User: The target is nucleoid-associated protein F4244_00420, from a Gammaproteobacteria bacterium.

Target sequence: MMKSGLGDMLRQAQALQEKMEEARRELADSEVTGNSGAGLVEIVMACNHDVKKVAIAPELMGGDKDVLEDLIAAAVNDAVKKVETESQQRLGQMATGMLPGLKWPPF

Starting minibinder: SEQRREDRPFVPQALGDVARFLRFFERSDDLKYLRAAILTLRAAIRTVARDNDEALRILRTELRAVEREYRRAQRRARAQ

Backbone model:
Amino acid sequence: MMKSGLGDMLRQAQALQEKMEEARRELADSEVTGNSGAGLVEIVMACNHDVKKVAIAPELMGGDKDVLEDLIAAAVNDAVKKVETESQQRLGQMATGMLPGLKWPPF
Amino acid sequence: SEQRREDRPFVPQALGDVARFLRFFERSDDLKYLRAAILTLRAAIRTVARDNDEALRILRTELRAVEREYRRAQRRARAQ
Repeated sequence: MMKSGLGDMLRQAQALQEKMEEARRELADSEVTGNSGAGLVEIVMACNHDVKKVAIAPELMGGDKDVLEDLIAAAVNDAVKKVETESQQRLGQMATGMLPGLKWPPF
Repeated sequence: SEQRREDRPFVPQALGDVARFLRFFERSDDLKYLRAAILTLRAAIRTVARDNDEALRILRTELRAVEREYRRAQRRARAQ
């Protein structure tokens, strides 16, 4: 019965699972700052899209609601674009570090 | 290095926000959008590096133009 090849495949699958869990944790700990109005609104967003902080400049608090709402939307959109860029770069670096050309998984 | 991850053009983004507010003003004639453009330009001037003479020149020129339009629009509103 040929069981030695199955043992190697299981070890490789477990190692891959551990690296993918590490990638998920790294993305959750990676943050970007989206902004609008040259910093009048800033949003800190983790690469898992969790919003960590919203900062609104005092100049906006007594001003026009529509302007504030526009700047918040723009800052969220900016943060989402930065998350997409940062996430692709980090996942690409992790895929490269998995020894390309040697038993690369599809992820 | 980490420096490449922060290589987003700040001044073009700030001017994009200003342009959006100026377009809102053009369509609505509402002074709040000129005020928003002015706030954005002042924030940009505070934020760019002090030795970035080109960026400061661009931002200050635009600020003066928007402030002039704000004063003109205020006068029109009071005359009506």

Reply: Every structure and change in binding described here is predicted, not measured.

User: The first candidate has glutamate in place of Thr40 and glycine in place of Ala43. These binder residues rest on the target's loop, Thr40 on Gly37 and Ala43 on Ala38 and nearby Leu40. I only have budget for variants that improve binding. Does this qualify?

Reply: It doesn't; predicted binding falls sharply, and no reliable pose emerges. Burying a charge or losing alanine's packing could each be responsible. The starting design remains the reference, the design to beat.

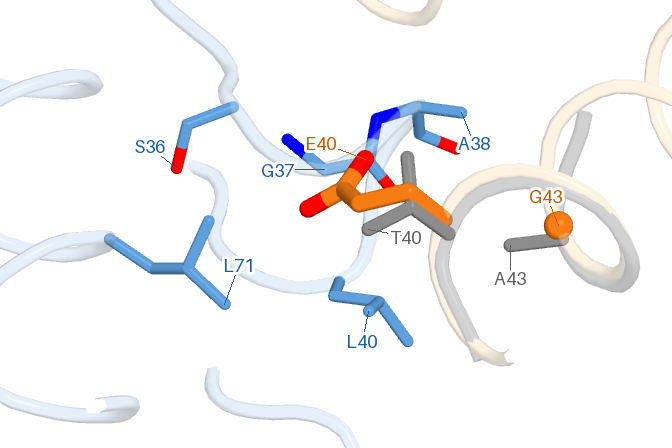
Glutamate at 40 and glycine at 43, overlaid on the earlier pose near target Gly37, Ala38 and Leu40, with old side chains gray, new ones orange and target residues blue. Each close-up shows one of several predicted models, with close polar atoms joined by dashes; the text follows the consensus of the predictions, so the two can differ.

User: Binder Ala14 grazes target Ala38. With phenylalanine in its place, how does binding compare?

Reply: It is predicted to bind worse than the reference. The new ring lies against Ala38, but the binder's Phe10 loses its contact there, suggesting that the rings compete.

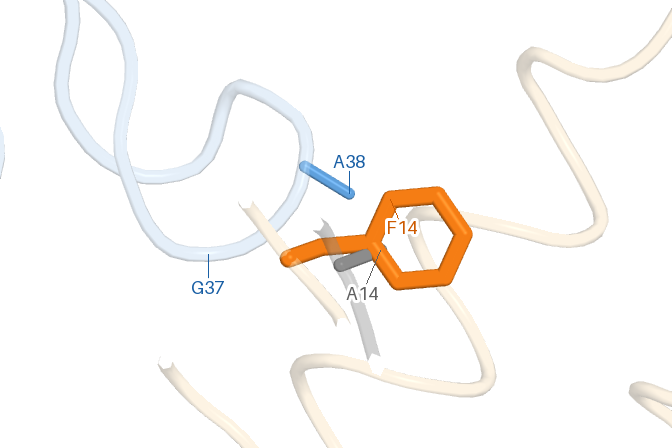
Phenylalanine in place of Ala14, with target Gly37 and Ala38.

User: What's the verdict on glutamine in place of Phe21, which sits against the target helix at Val67, Asp70 and Leu71?

Reply: Unfavorable: much weaker predicted binding. Glutamine only brushes Asp70 and Leu71. Despite new contacts elsewhere, a polar side chain seems a poor cover for this largely hydrophobic patch.

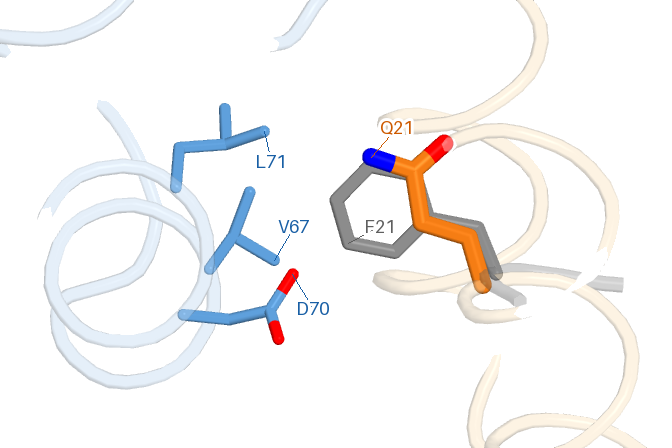
Glutamine in place of Phe21, with target Val67, Asp70 and Leu71.

User: Is leucine in place of both Phe10 and Ala43 harmful or helpful? Both touch target Ala38, and Ala43 also touches Leu40.

Reply: Very harmful, the prediction suggests. The leucines keep those contacts, and Leu43 adds target Gly39, so the contacts alone don't explain the drop.

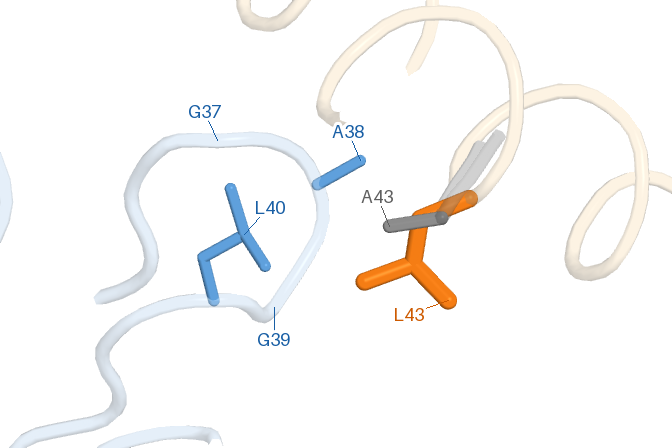
Leucine in place of Ala43, with target Gly37, Ala38, Gly39 and Leu40.

User: Does leucine in place of Ala43 alone, at that same Ala38 and Leu40 site, earn a place in my budget?

Reply: It doesn't; predicted binding goes down, though less steeply. Leucine again reaches Gly39, but the salt bridge from binder Arg46 to target Glu59 disappears. The extra bulk may shift the helix. The milder loss suggests that replacing Phe10 also hurts the previous candidate.

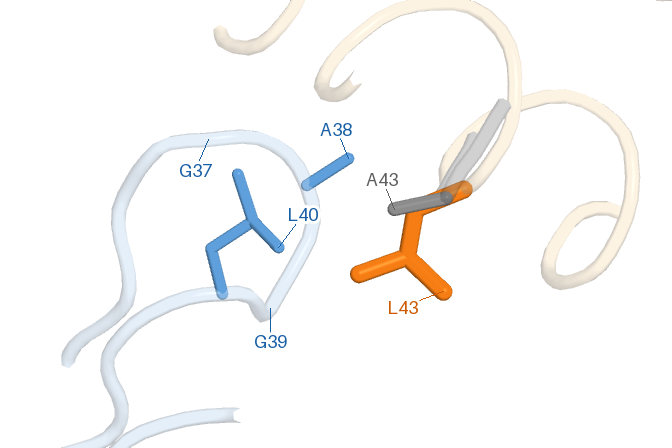
Leucine in place of Ala43, with target Gly37 through Leu40.

User: How does the binder compare with aspartate in place of Phe10 and histidine in place of Tyr33? The originals contact target Ala38 and Val67, respectively.

Reply: It is expected to bind far worse than the reference, with no dependable pose. Both nonpolar contacts get smaller, more polar partners, a plausible cause, though their effects can't be separated.

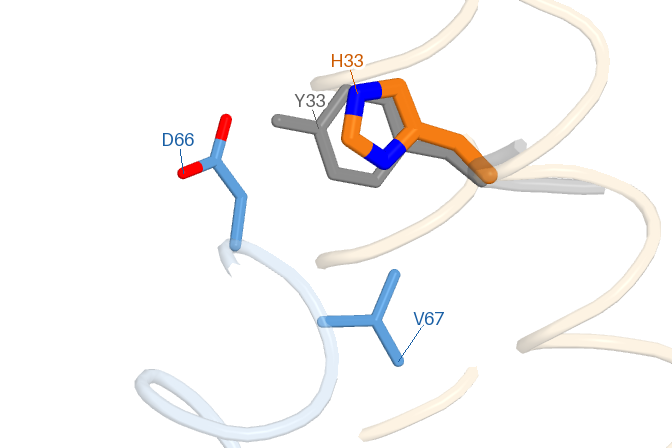
Histidine in place of Tyr33, with target Asp66 and Val67.

User: Asp17 hydrogen-bonds to the backbone of target Gly37, and Phe21 covers Val67, Asp70 and Leu71. Your verdict on threonine in place of Asp17 with methionine in place of Phe21?

Reply: Unfavorable: far weaker computed binding, and the placement is uncertain. Threonine may miss the backbone bond, and flexible methionine may fit less snugly than a ring.

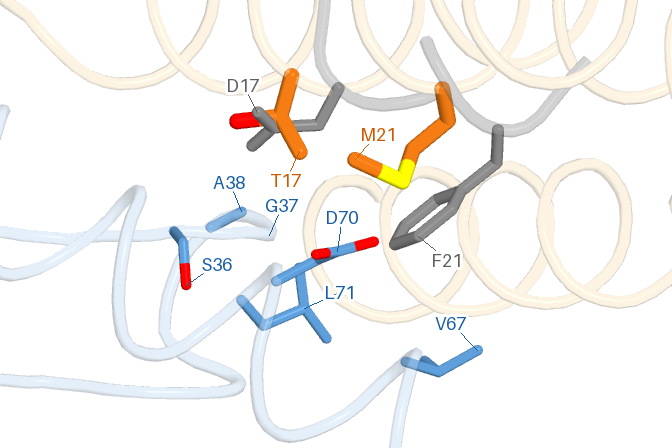
Threonine at 17 and methionine at 21, with target Gly37, Val67, Asp70 and Leu71.

User: Are glutamate in place of Arg5 and alanine in place of Glu6 harmful or helpful? Neither original holds a steady target contact.

Reply: Neither, going by the prediction. The replacements also stay clear of the target, which probably explains it. The reference stands.

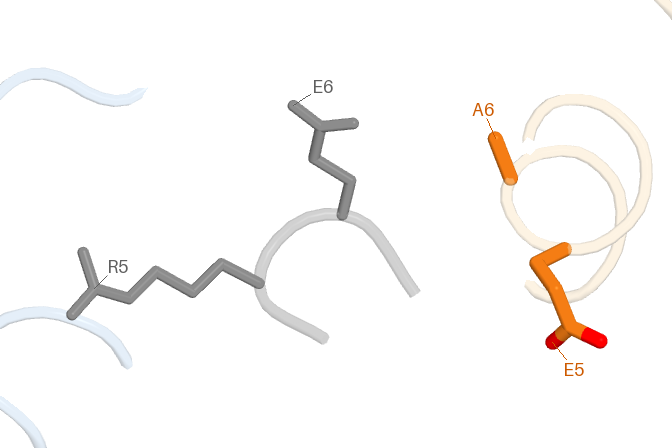
Glutamate at 5 and alanine at 6, with the old binder overlaid on the new pose.

User: Next come lysine in place of Phe24, which skims target Asp70, and tryptophan in place of Tyr33, which touches Val67. Does the pair qualify?

Reply: It qualifies; predicted binding goes up, making this the new reference. Lys24 forms a salt bridge with Asp70, and Trp33 spreads across Asp66, Val67 and Asp70. Binder Lys32 gains contact with Val67 as Phe21 loses it, and binder Arg8 approaches the like-charged target Lys81. Charge pairing and broader packing could both help on this acidic helix, but neither is tested alone.

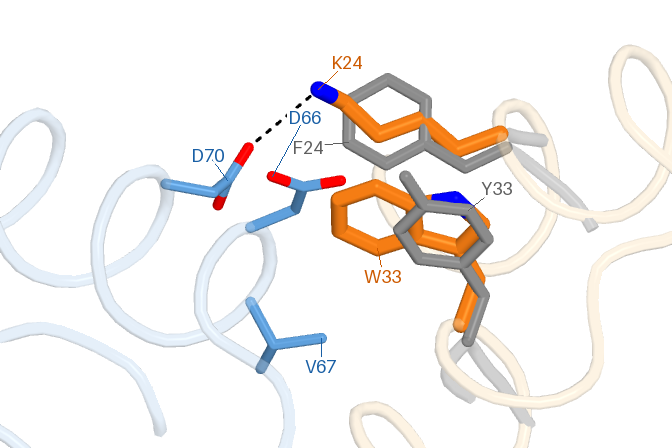
Lysine at 24 and tryptophan at 33, with target Asp66, Val67 and Asp70.

User: With arginine in place of Glu6, still without a lasting target contact, how does binding compare?

Reply: It is predicted to bind comparably. Arginine finds no partner either, and Arg8 moves away from target Lys81 without evident benefit. The substitution isn't kept.

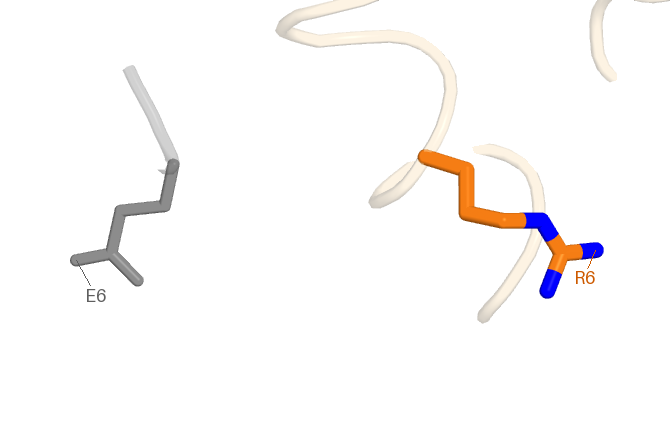
Arginine in place of Glu6, with the old binder overlaid on the new pose.

User: What's the verdict on tryptophan in place of Thr40, which lies against target Gly37?

Reply: Unfavorable: much weaker predicted binding, without a trustworthy pose. Glycine lets a partner approach closely, so there is probably no room for so large a ring.

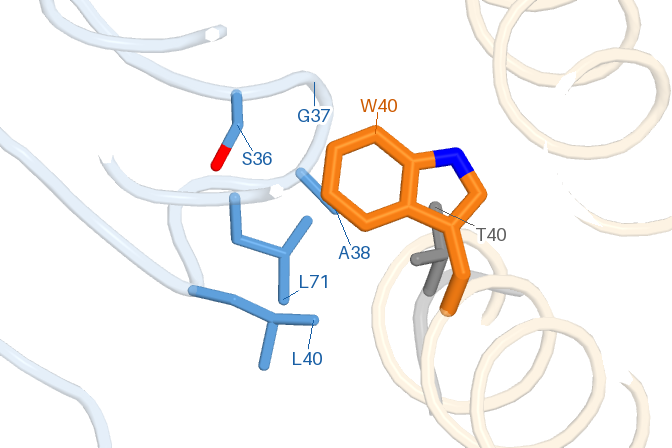
Tryptophan in place of Thr40, with target Gly37, Ala38, Leu40 and Leu71.

User: Is glycine in place of Ala44, at the fringe of target Ala38, harmful or helpful?

Reply: Neither, as modelled. Glycine grazes Ala38 too, so the methyl group seems to add little. The reference keeps Ala44.

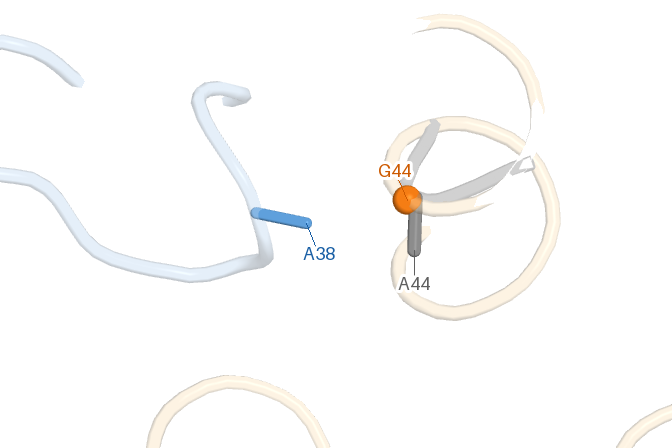
Glycine in place of Ala44, with target Ala38.

User: Phe10 touches target Ala38, and Trp33 spans Asp66, Val67 and Asp70. Is leucine in place of Phe10 with tyrosine in place of Trp33 worth my budget?

Reply: No; predicted binding goes down. Leucine still meets Ala38, but tyrosine reaches only Val67. Binder Phe21 regains Val67, while Leu39 loses target Glu59. Reduced coverage fits the result, though either substitution could contribute.

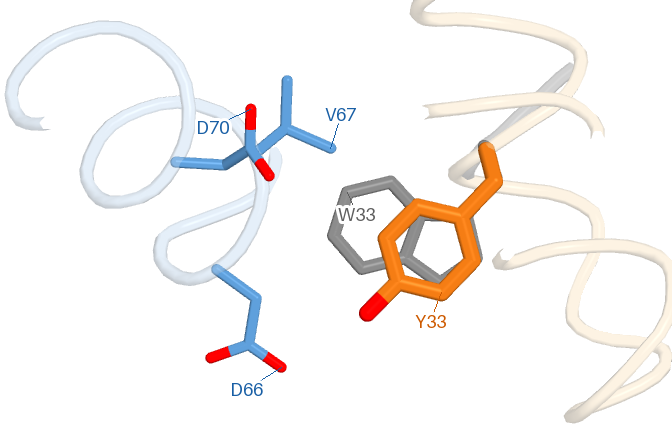
Tyrosine in place of Trp33, with target Asp66, Val67 and Asp70.

User: In this reference, Arg5 rests on target Thr85 and Arg35 forms a salt bridge with Asp64. How does lysine in place of both compare?

Reply: Predicted binding is comparable, so the arginines stay. Neither lysine holds a steady contact, suggesting that those interactions matter little.

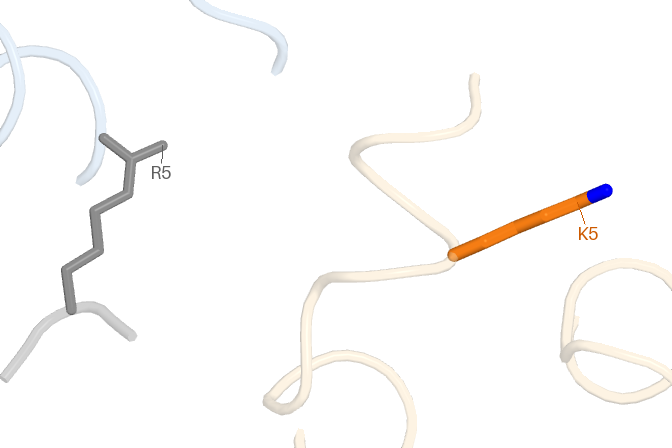
Lysine in place of Arg5, with the old binder overlaid on the new pose.

User: Your verdict on tryptophan in place of Phe21 and methionine in place of Thr40? Phe21 now contacts target Asp70 and Leu71, and Thr40 contacts Gly37.

Reply: Unfavorable: far weaker predicted binding. Tryptophan adds Val67 and a hydrogen bond to Asp70, and methionine adds Ala38 and Leu40. However, binder Lys32 loses Val67 and Ala43 loses Ala38. Either larger side chain may be crowding out its neighbors.

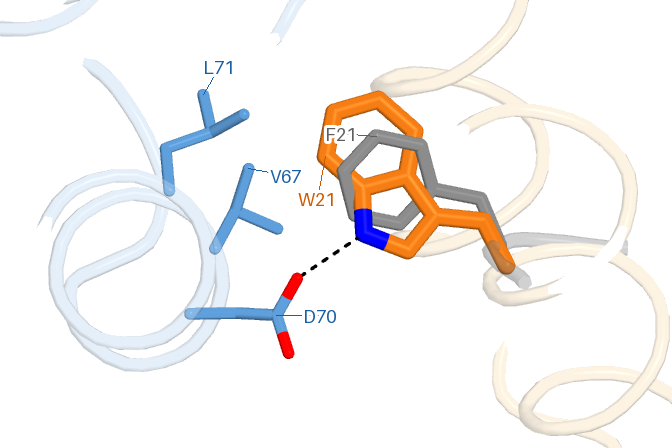
Tryptophan in place of Phe21, with target Val67, Asp70 and Leu71.

User: Ala14 brushes target Ala38, and Arg20 forms a salt bridge with Asp70. Is serine in place of Ala14 with glutamate in place of Arg20 harmful or helpful?

Reply: Very harmful, by the prediction. Serine brushes Ala38 much as before, but the salt bridge vanishes and binder Phe21 loses Asp70. Charge reversal beside an aspartate is the likelier cause, though serine isn't ruled out.

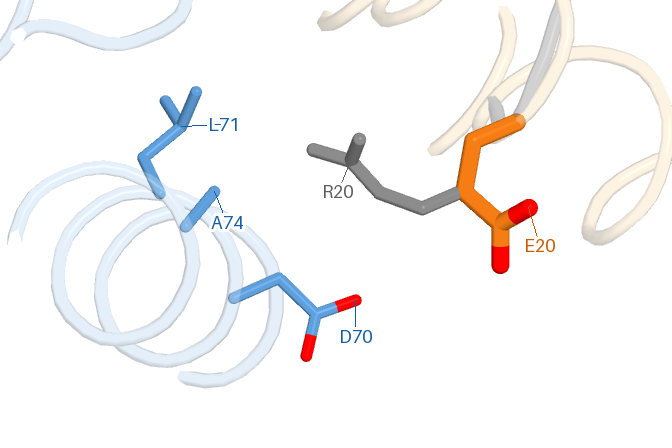
Glutamate in place of Arg20, with target Asp70, Leu71 and Ala74.

User: Glu69, on the binder's third helix, has no steady target contact. Does glutamine in its place qualify?

Reply: It qualifies; predicted binding goes up, and it becomes the reference. Glutamine makes no steady contact either, so the contacts don't explain the gain. Binder Arg8 leaves target Lys81, but that also happens in candidates showing no improvement.

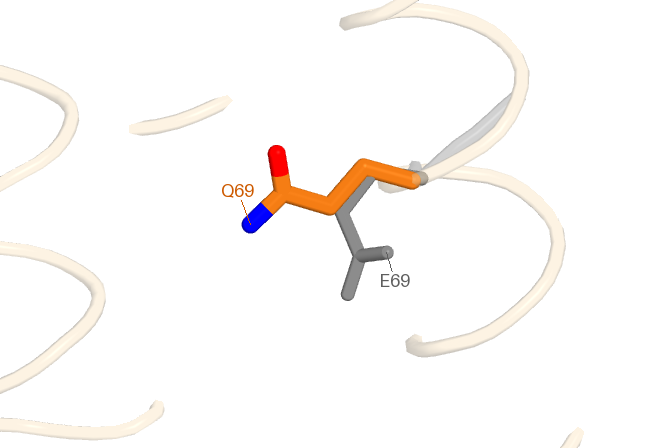
Glutamine in place of Glu69, with no target residue close enough to show.

User: Which design is best overall?

Reply: That one, carrying Lys24, Trp33 and Gln69. It is predicted to bind far better than the start, with a confidently modelled interface.

Its sequence: SEQRREDRPFVPQALGDVARFLRKFERSDDLKWLRAAILTLRAAIRTVARDNDEALRILRTELRAVERQYRRAQRRARAQ

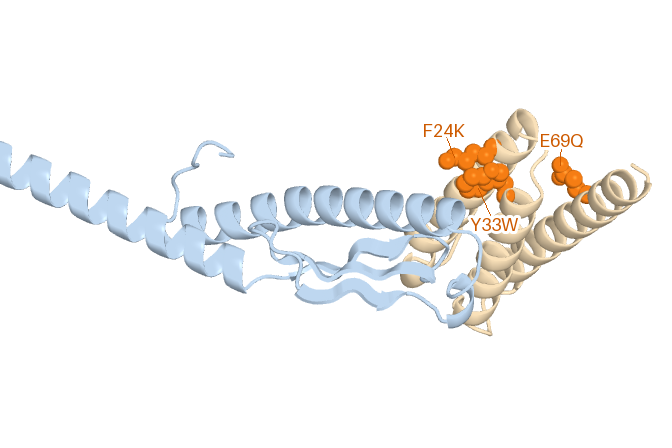
The final complex, with target pale blue, binder pale orange and side chains that differ from the start as orange spheres.

User: What does this target want from a binder?

Reply: On the target helix, the predictions favor aromatic packing flanked by positive charge. Binder Phe21 covers Leu71, Trp33 and Ala36 cover Val67, Arg20 and Lys24 pair with Asp70, and Lys32 pairs with Asp66. Arg46 reaches target Glu59, while Arg35's bridge to Asp64 looks dispensable.

At the target's Gly37 and Ala38 loop, they favor compact Thr40 and Ala43, with Phe10 alongside. Polar groups complete the fit: binder Asp17 bonds to the backbone of Gly37, and Gln13 to Asp78 and the backbone of Asn35.

They disfavor bulk at binder positions 14, 40 and 43, glutamine at 21 and, less certainly, negative charge facing Asp70 or smaller replacements for the rings at 10 and 33.